Substitutions in a minibinder against a DUF1937 domain-containing protein

We start with an 81-residue helical minibinder and its target, a DUF1937 domain-containing protein.

Target: MRHEVINWGVLFAPEVRDRWEGRVFFGAGPATVAKFTAGDAPAYLASPYTKIAQRGGKWAYDLSLAASAQAAREMGRLARCGVSAISPIVQSAEIVHFERALAAAGQMLDPLDANFWESWCRPLLNVSCAVVVPDIDGWAQSDGVFREVMWTLQETQRPVFFYAEARHD

Starting design: MKKISAAKRARWRRFFRRLSKEQAINTLYYFSPDATKESLEKKTKAELSEIFEEVLDEDPNFYENYPDSSLDELEELVDKQ

Modelled complex:
Amino acid sequence: MRHEVINWGVLFAPEVRDRWEGRVFFGAGPATVAKFTAGDAPAYLASPYTKIAQRGGKWAYDLSLAASAQAAREMGRLARCGVSAISPIVQSAEIVHFERALAAAGQMLDPLDANFWESWCRPLLNVSCAVVVPDIDGWAQSDGVFREVMWTLQETQRPVFFYAEARHD
Amino acid sequence: MKKISAAKRARWRRFFRRLSKEQAINTLYYFSPDATKESLEKKTKAELSEIFEEVLDEDPNFYENYPDSSLDELEELVDKQ
Repeated sequence: MRHEVINWGVLFAPEVRDRWEGRVFFGAGPATVAKFTAGDAPAYLASPYTKIAQRGGKWAYDLSLAASAQAAREMGRLARCGVSAISPIVQSAEIVHFERALAAAGQMLDPLDANFWESWCRPLLNVSCAVVVPDIDGWAQSDGVFREVMWTLQETQRPVFFYAEARHD
Repeated sequence: MKKISAAKRARWRRFFRRLSKEQAINTLYYFSPDATKESLEKKTKAELSEIFEEVLDEDPNFYENYPDSSLDELEELVDKQ
């Protein structure tokens, strides 16, 4: 199911927290993720890309490098705690960076084609045992992160770990 | 001074010079973060070639990222145009 509008209140608000108990974890950095993940399946690092890799609606290579580096840094923090993870952002960014030369032949994959990349990411999400959402700037504004989290909670029994803290009243 | 293979650089320069103006613009649009299609369309092929030389000078990993096999593939694709 595709969610049209980002609404983090369905997870972060104090009044709904009991609904997601045991499924959604807040303030949950790499050490916490390690305590709840085991076995042969990787964690899925859900981090922002599309909105932060563009300048004025144009895909920008320097911003794409920064988005990939932010994801890679979090992958390293997870690895230090013994968590094996997949980052679709690190992988897809590398693909489109090398694809720039194919633009000469009109064959470059579109870095901003959200539908293509969502479909490309789905098998990676499907093989993962958990979703990890680091507090990388822009995470809350990412349609992709929101859709991946909601799909995981609605279509699977897998946990979601947010580095961000729960809201307080 | 960093040493870059003169033969590899010359091969990339020849490849870029073979491109049509449209192909050259499409290439530079994605390598140059600030470029627009409109700004590139106003330039001559010689000016576009100079921008490509700047891309080669400014990316210390260009030749590792685009090995000879990548250029072989690109030449084949362009030759089919």

The binder's second helix, with Y30 and F31, lies against the target helix that carries R100, A101, A103 and A104. The binder loop that follows reaches target R55, K58 and D62, while binder Y66 and L74 meet the target around F98, A101 and L102. Every structure and binding change here is computed, not measured in the lab. The best design so far, initially this one, is called the parent sequence.

1. Relative to the parent sequence, L74K makes a poorer predicted binder. The leucine in the binder's sixth helix rests against target A101 and L102, and with lysine no reliable complex emerges. A charged side chain probably suits this nonpolar patch badly.

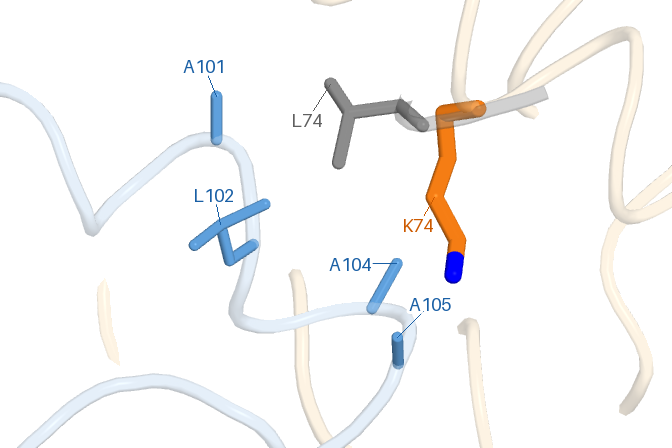
L74K near target A101 and L102, with the old side chain gray, the new one orange and target residues blue. These views use one predicted model apiece and draw its polar contacts as dashes; the description keeps to bonds found in a majority of the models.

2. Y30W renders the binder less sticky in the model. The tyrosine nestles among target W59, R100, A103 and M108, whereas the tryptophan design has no well-defined placement. The larger ring may not fit that space.

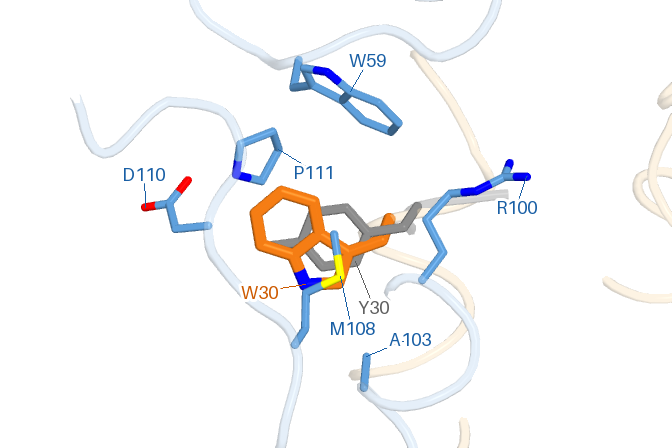
Y30W among target W59, R100, A103 and M108.

3. With F31Q+Y66A, predicted binding holds about steady. Binder Q31 hydrogen-bonds to target R100 but gives up the phenylalanine's contact with A101. Binder A66 loses the tyrosine's hold on target H97, F98 and A101. Among other shifts, binder D59 forms a salt bridge with target R100 and binder F62 reaches target F98, which may compensate. The parent sequence stays.

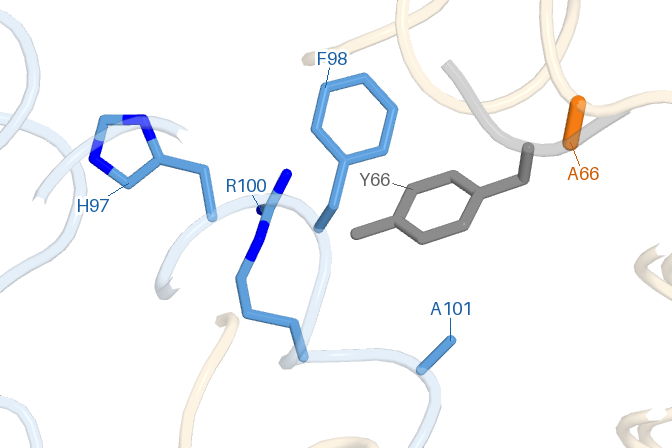
Y66A beside target H97, F98, R100 and A101.

4. L19E+L77F seems unfavorable to predicted binding. In the parent sequence, L19 sits against target A104, and L77 grazes target L102, A105 and Q107. The new design cannot be placed with confidence. Either the added charge or the added bulk could be responsible.

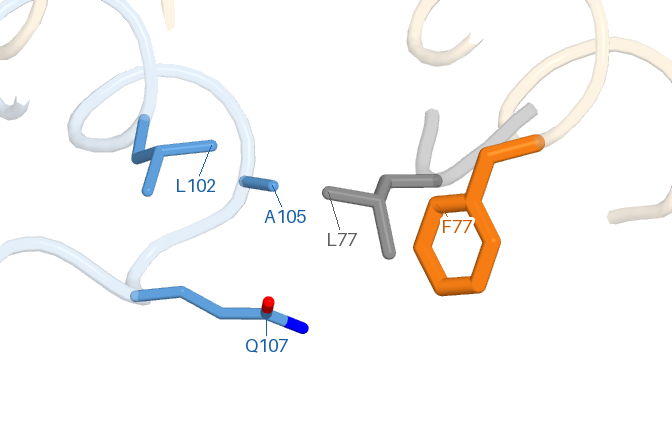
L77F, overlaid on the earlier design's pose, near target L102, A105 and Q107.

5. Y66S+L77E gives a poorer binder in the calculation. It removes the binder ring that lies on target F98 and A101, puts a charge near target L102 and A105, and leaves the binding mode uncertain. Since design 3 tolerates losing that ring, the glutamate is a suspect, but neither substitution is isolated.

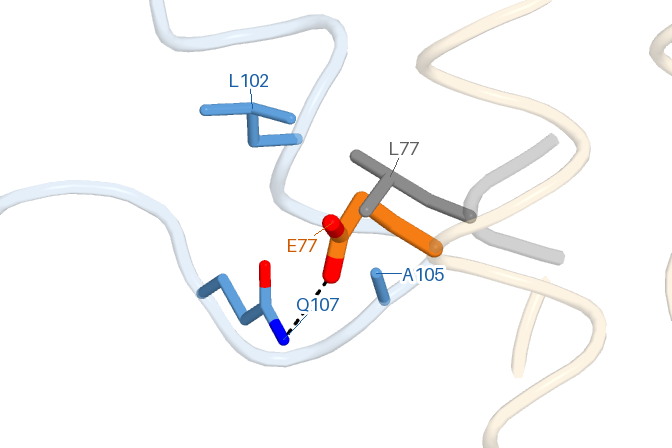
L77E near target L102, A105 and Q107.

6. L77Y alone leaves the binder less sticky, as modelled. The leucine's light touch on target L102, A105 and Q107 gives way to no dependable arrangement. All three designs altering binder position 77 lose ground, suggesting that leucine's moderate size and nonpolar character suit this edge.

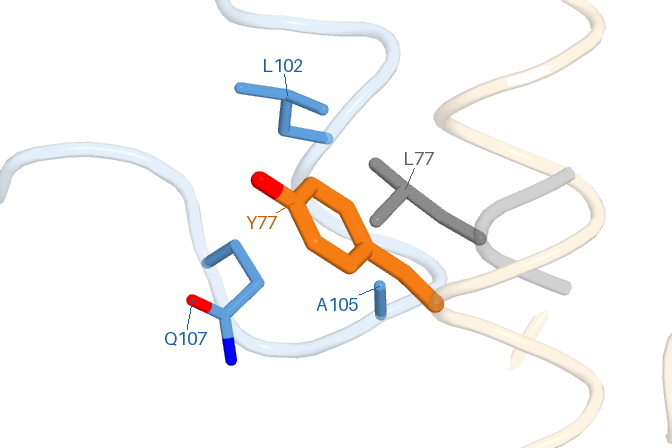
L77Y near target L102, A105 and Q107.

7. With P33N, binding rises, per the model. The proline in the binder loop touches target D62 and makes a backbone hydrogen bond to K58. Asparagine stays against D62, hydrogen-bonds to that residue's backbone, and uses its own backbone to bond with target R55 instead of K58. Binder Y30 also reaches target P111. Unlike proline, asparagine can donate hydrogen bonds, which plausibly helps along this polar stretch. P33N joins the parent sequence.

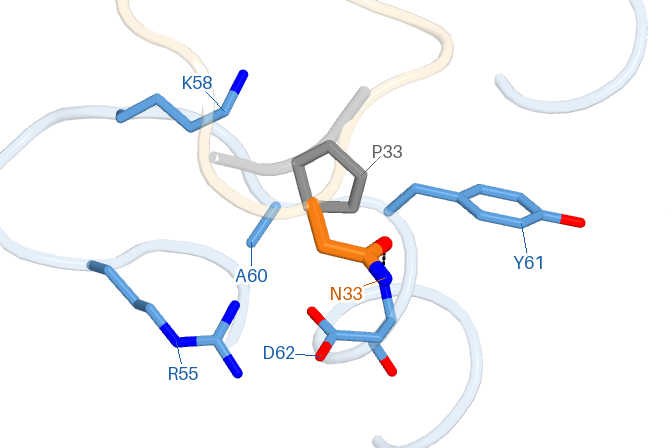
P33N beside target R55, K58 and D62.

8. Y29A+Y30R appears strongly unfavorable to predicted binding. Binder Y29 had been leaning on target K58, and binder Y30 on target W59, R100, A103, M108 and P111. Without both rings, no convincing complex forms. Arginine beside target R100 may add repulsion, though the two substitutions cannot be separated.

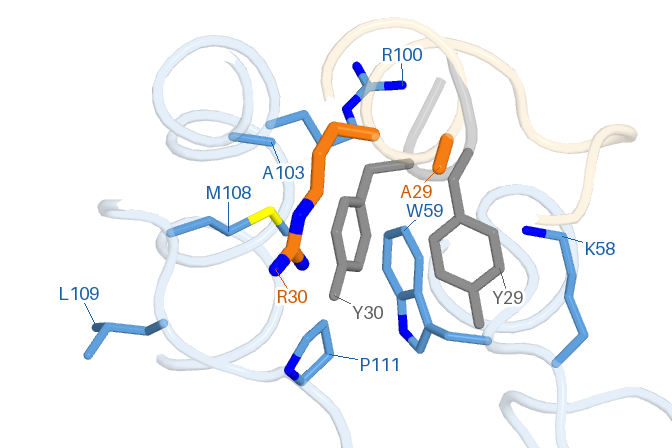
Y29A+Y30R, overlaid on the earlier design's pose, near target K58, W59, R100 and M108.

9. Compared with the parent sequence, D34E makes a roughly equivalent predicted binder. The aspartate in the binder loop forms a salt bridge with target R55, while the longer glutamate only brushes R55 and K58. Keeping a negative charge nearby may be enough. D34 stays.

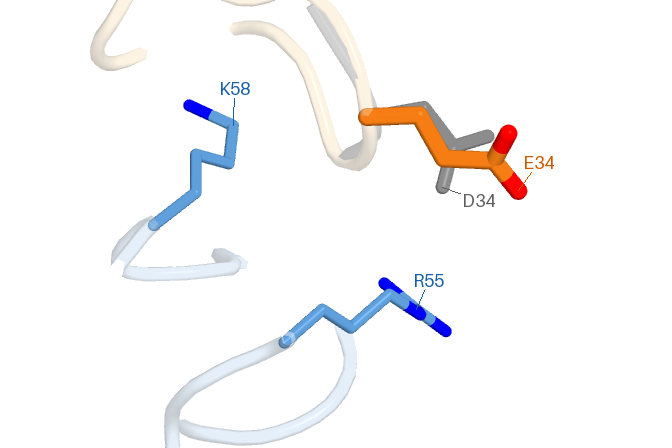
D34E near target R55 and K58.

10. Y29E+Y66M renders the modelled binder less sticky. Binder E29 keeps the backbone hydrogen bond to target K58 but loses the ring's contact with it. Binder M66 still touches target F98, but loses A101 and the hydrogen bonds to the H97 and F98 backbone. New contacts from binder D59 to target Y61 and binder F62 to target H97 apparently fall short of compensating.

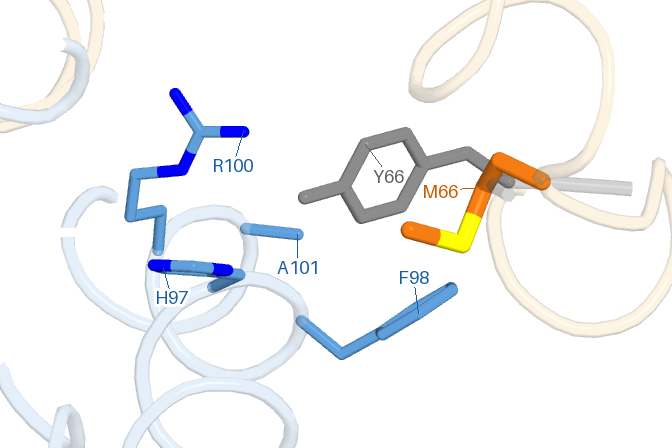
Y66M beside target H97, F98 and A101.

11. With Y29W, predicted binding drops. Like tyrosine, tryptophan lies against target K58 and bonds to it through the backbone. Binder A35 loses its own backbone bond to that lysine, while binder T27 gains a hydrogen bond to the backbone of target A104. The contacts do not clearly explain the drop.

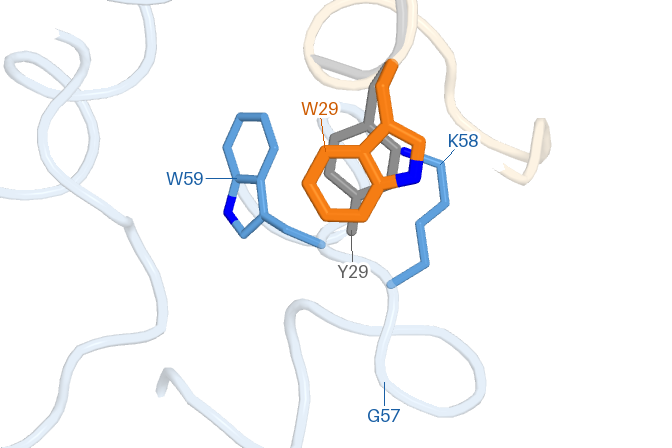
Y29W beside target G57, K58 and W59.

12. Placed in the parent sequence, Q23L looks favorable to predicted binding. The glutamine in the binder's second helix now only skims target A104, and leucine settles against it. Binder N26 and T27 gain hydrogen bonds to the backbone of target A103 and A104, respectively. Leucine probably covers the alanine's methyl group better and helps seat the helix. Q23L is carried forward.

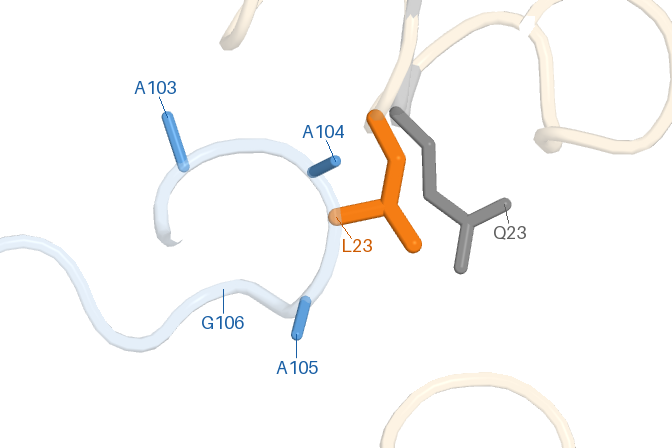
Q23L near target A103, A104 and A105.

13. N26S+Y63F makes a better predicted binder than the parent sequence. Binder S26 gives up the asparagine's hydrogen bond to the backbone of target A103, and neither residue at binder position 63 steadily touches the target. Elsewhere, binder D59 forms a salt bridge with target R100, and binder F62 settles onto target F98 and A101. Binder N65 leaves target F98, and binder Y66 loses its hydrogen bonds to the target backbone. The gain may come from this rearrangement, but neither substitution can be credited alone. Both are kept.

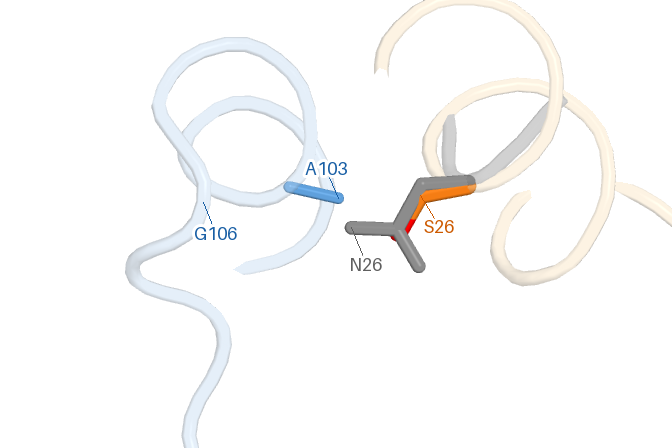
N26S near target A103 and G106.

14. F15L leaves the binder about as sticky as before in the model. The phenylalanine in the binder's first helix rests on target A104, which leucine hardly reaches. Binder V78 shifts from target A105 to A104, perhaps filling in. The parent sequence keeps F15.

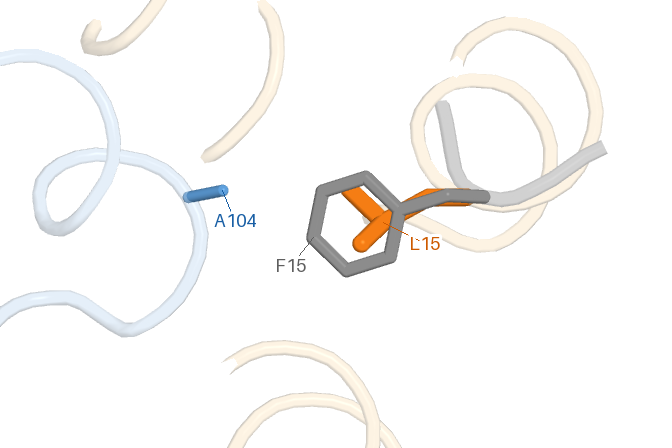
F15L beside target A104.

15. With Y30L, computed binding falls sharply. Where tyrosine spans target W59, R100, A103, M108 and P111, leucine retains only M108, and binder A35 loses its backbone bond to target K58. Taken with design 2, this suggests that the site needs tyrosine's particular size and shape, and that being hydrophobic is not enough.

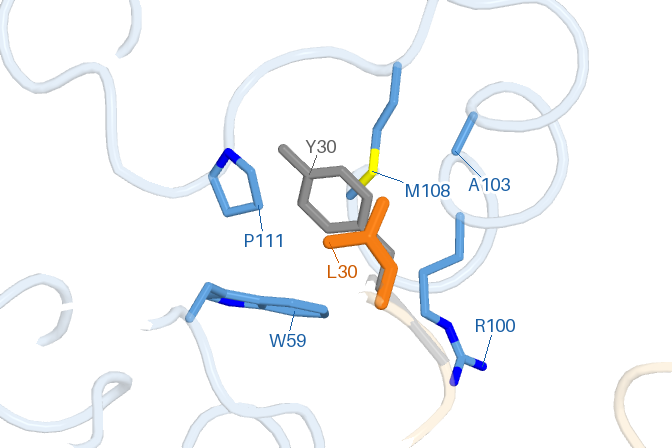
Y30L among target W59, R100, A103, M108 and P111.

16. F62W seems to matter little for predicted binding. Tryptophan in the binder's fifth helix keeps the contact with target F98 but loses A101. Binder D59 loses its salt bridge to target R100, while binder V78 gains contact with target A104. Either ring appears acceptable, and F62 stays.

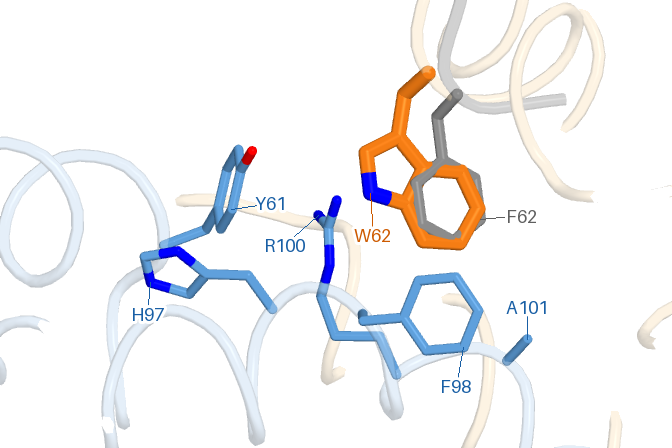
F62W near target F98, R100 and A101.

17. Against the parent sequence, L23V makes a much poorer predicted binder. Valine still touches target A104, and binder V78 and Q81 gain contacts with target A104 and A105, but binder D34 loses its salt bridge to target R55. Design 9 tolerates losing that bridge, so the contacts explain little. Valine is shorter and less suited to a helix than leucine, which may disturb how this helix sits.

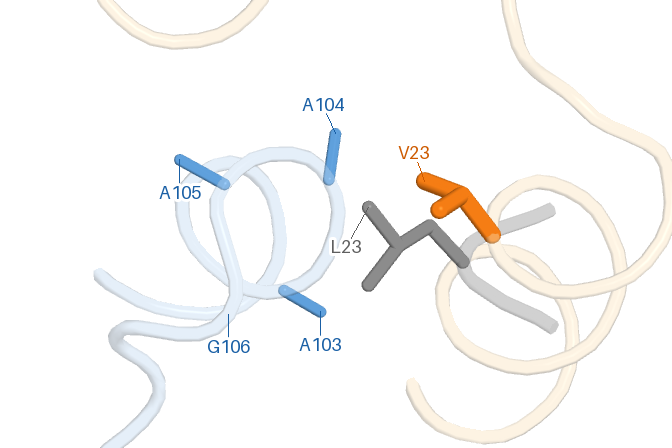
L23V near target A103, A104 and A105.

The best design overall is design 13, which carries Q23L+N26S+P33N+Y63F and is predicted to bind far better than the starting design.

Final design: MKKISAAKRARWRRFFRRLSKELAISTLYYFSNDATKESLEKKTKAELSEIFEEVLDEDPNFFENYPDSSLDELEELVDKQ

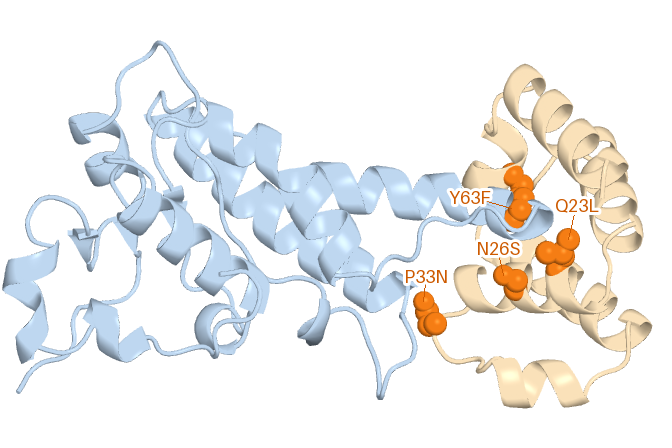
The final complex, with the target pale blue, the binder pale orange and side chains that differ from the start as orange spheres.

So what does this target want? The predictions favor nonpolar cover along its helix from F98 to A105. That means leucine at binder position 23 against target A104, supported by binder F15 and L19, and leucines at binder positions 74 and 77 around target A101, L102 and A105. They favor tyrosine at binder position 30, between target W59, R100 and M108, and tyrosine over tryptophan at binder position 29, against target K58. The binder loop is best served by asparagine at 33 and backbone hydrogen bonds to target R55 and K58, with either acidic residue at 34.

Binder F31, F62 and Y66 add aromatic cover around target F98, R100 and A101, though they appear more negotiable, as does F15. Binder S26 and F63 are supported only as a pair. The predictions argue against replacing binder Y30, putting valine at 23, bringing lysine into 74, or adding a bulky ring at 77.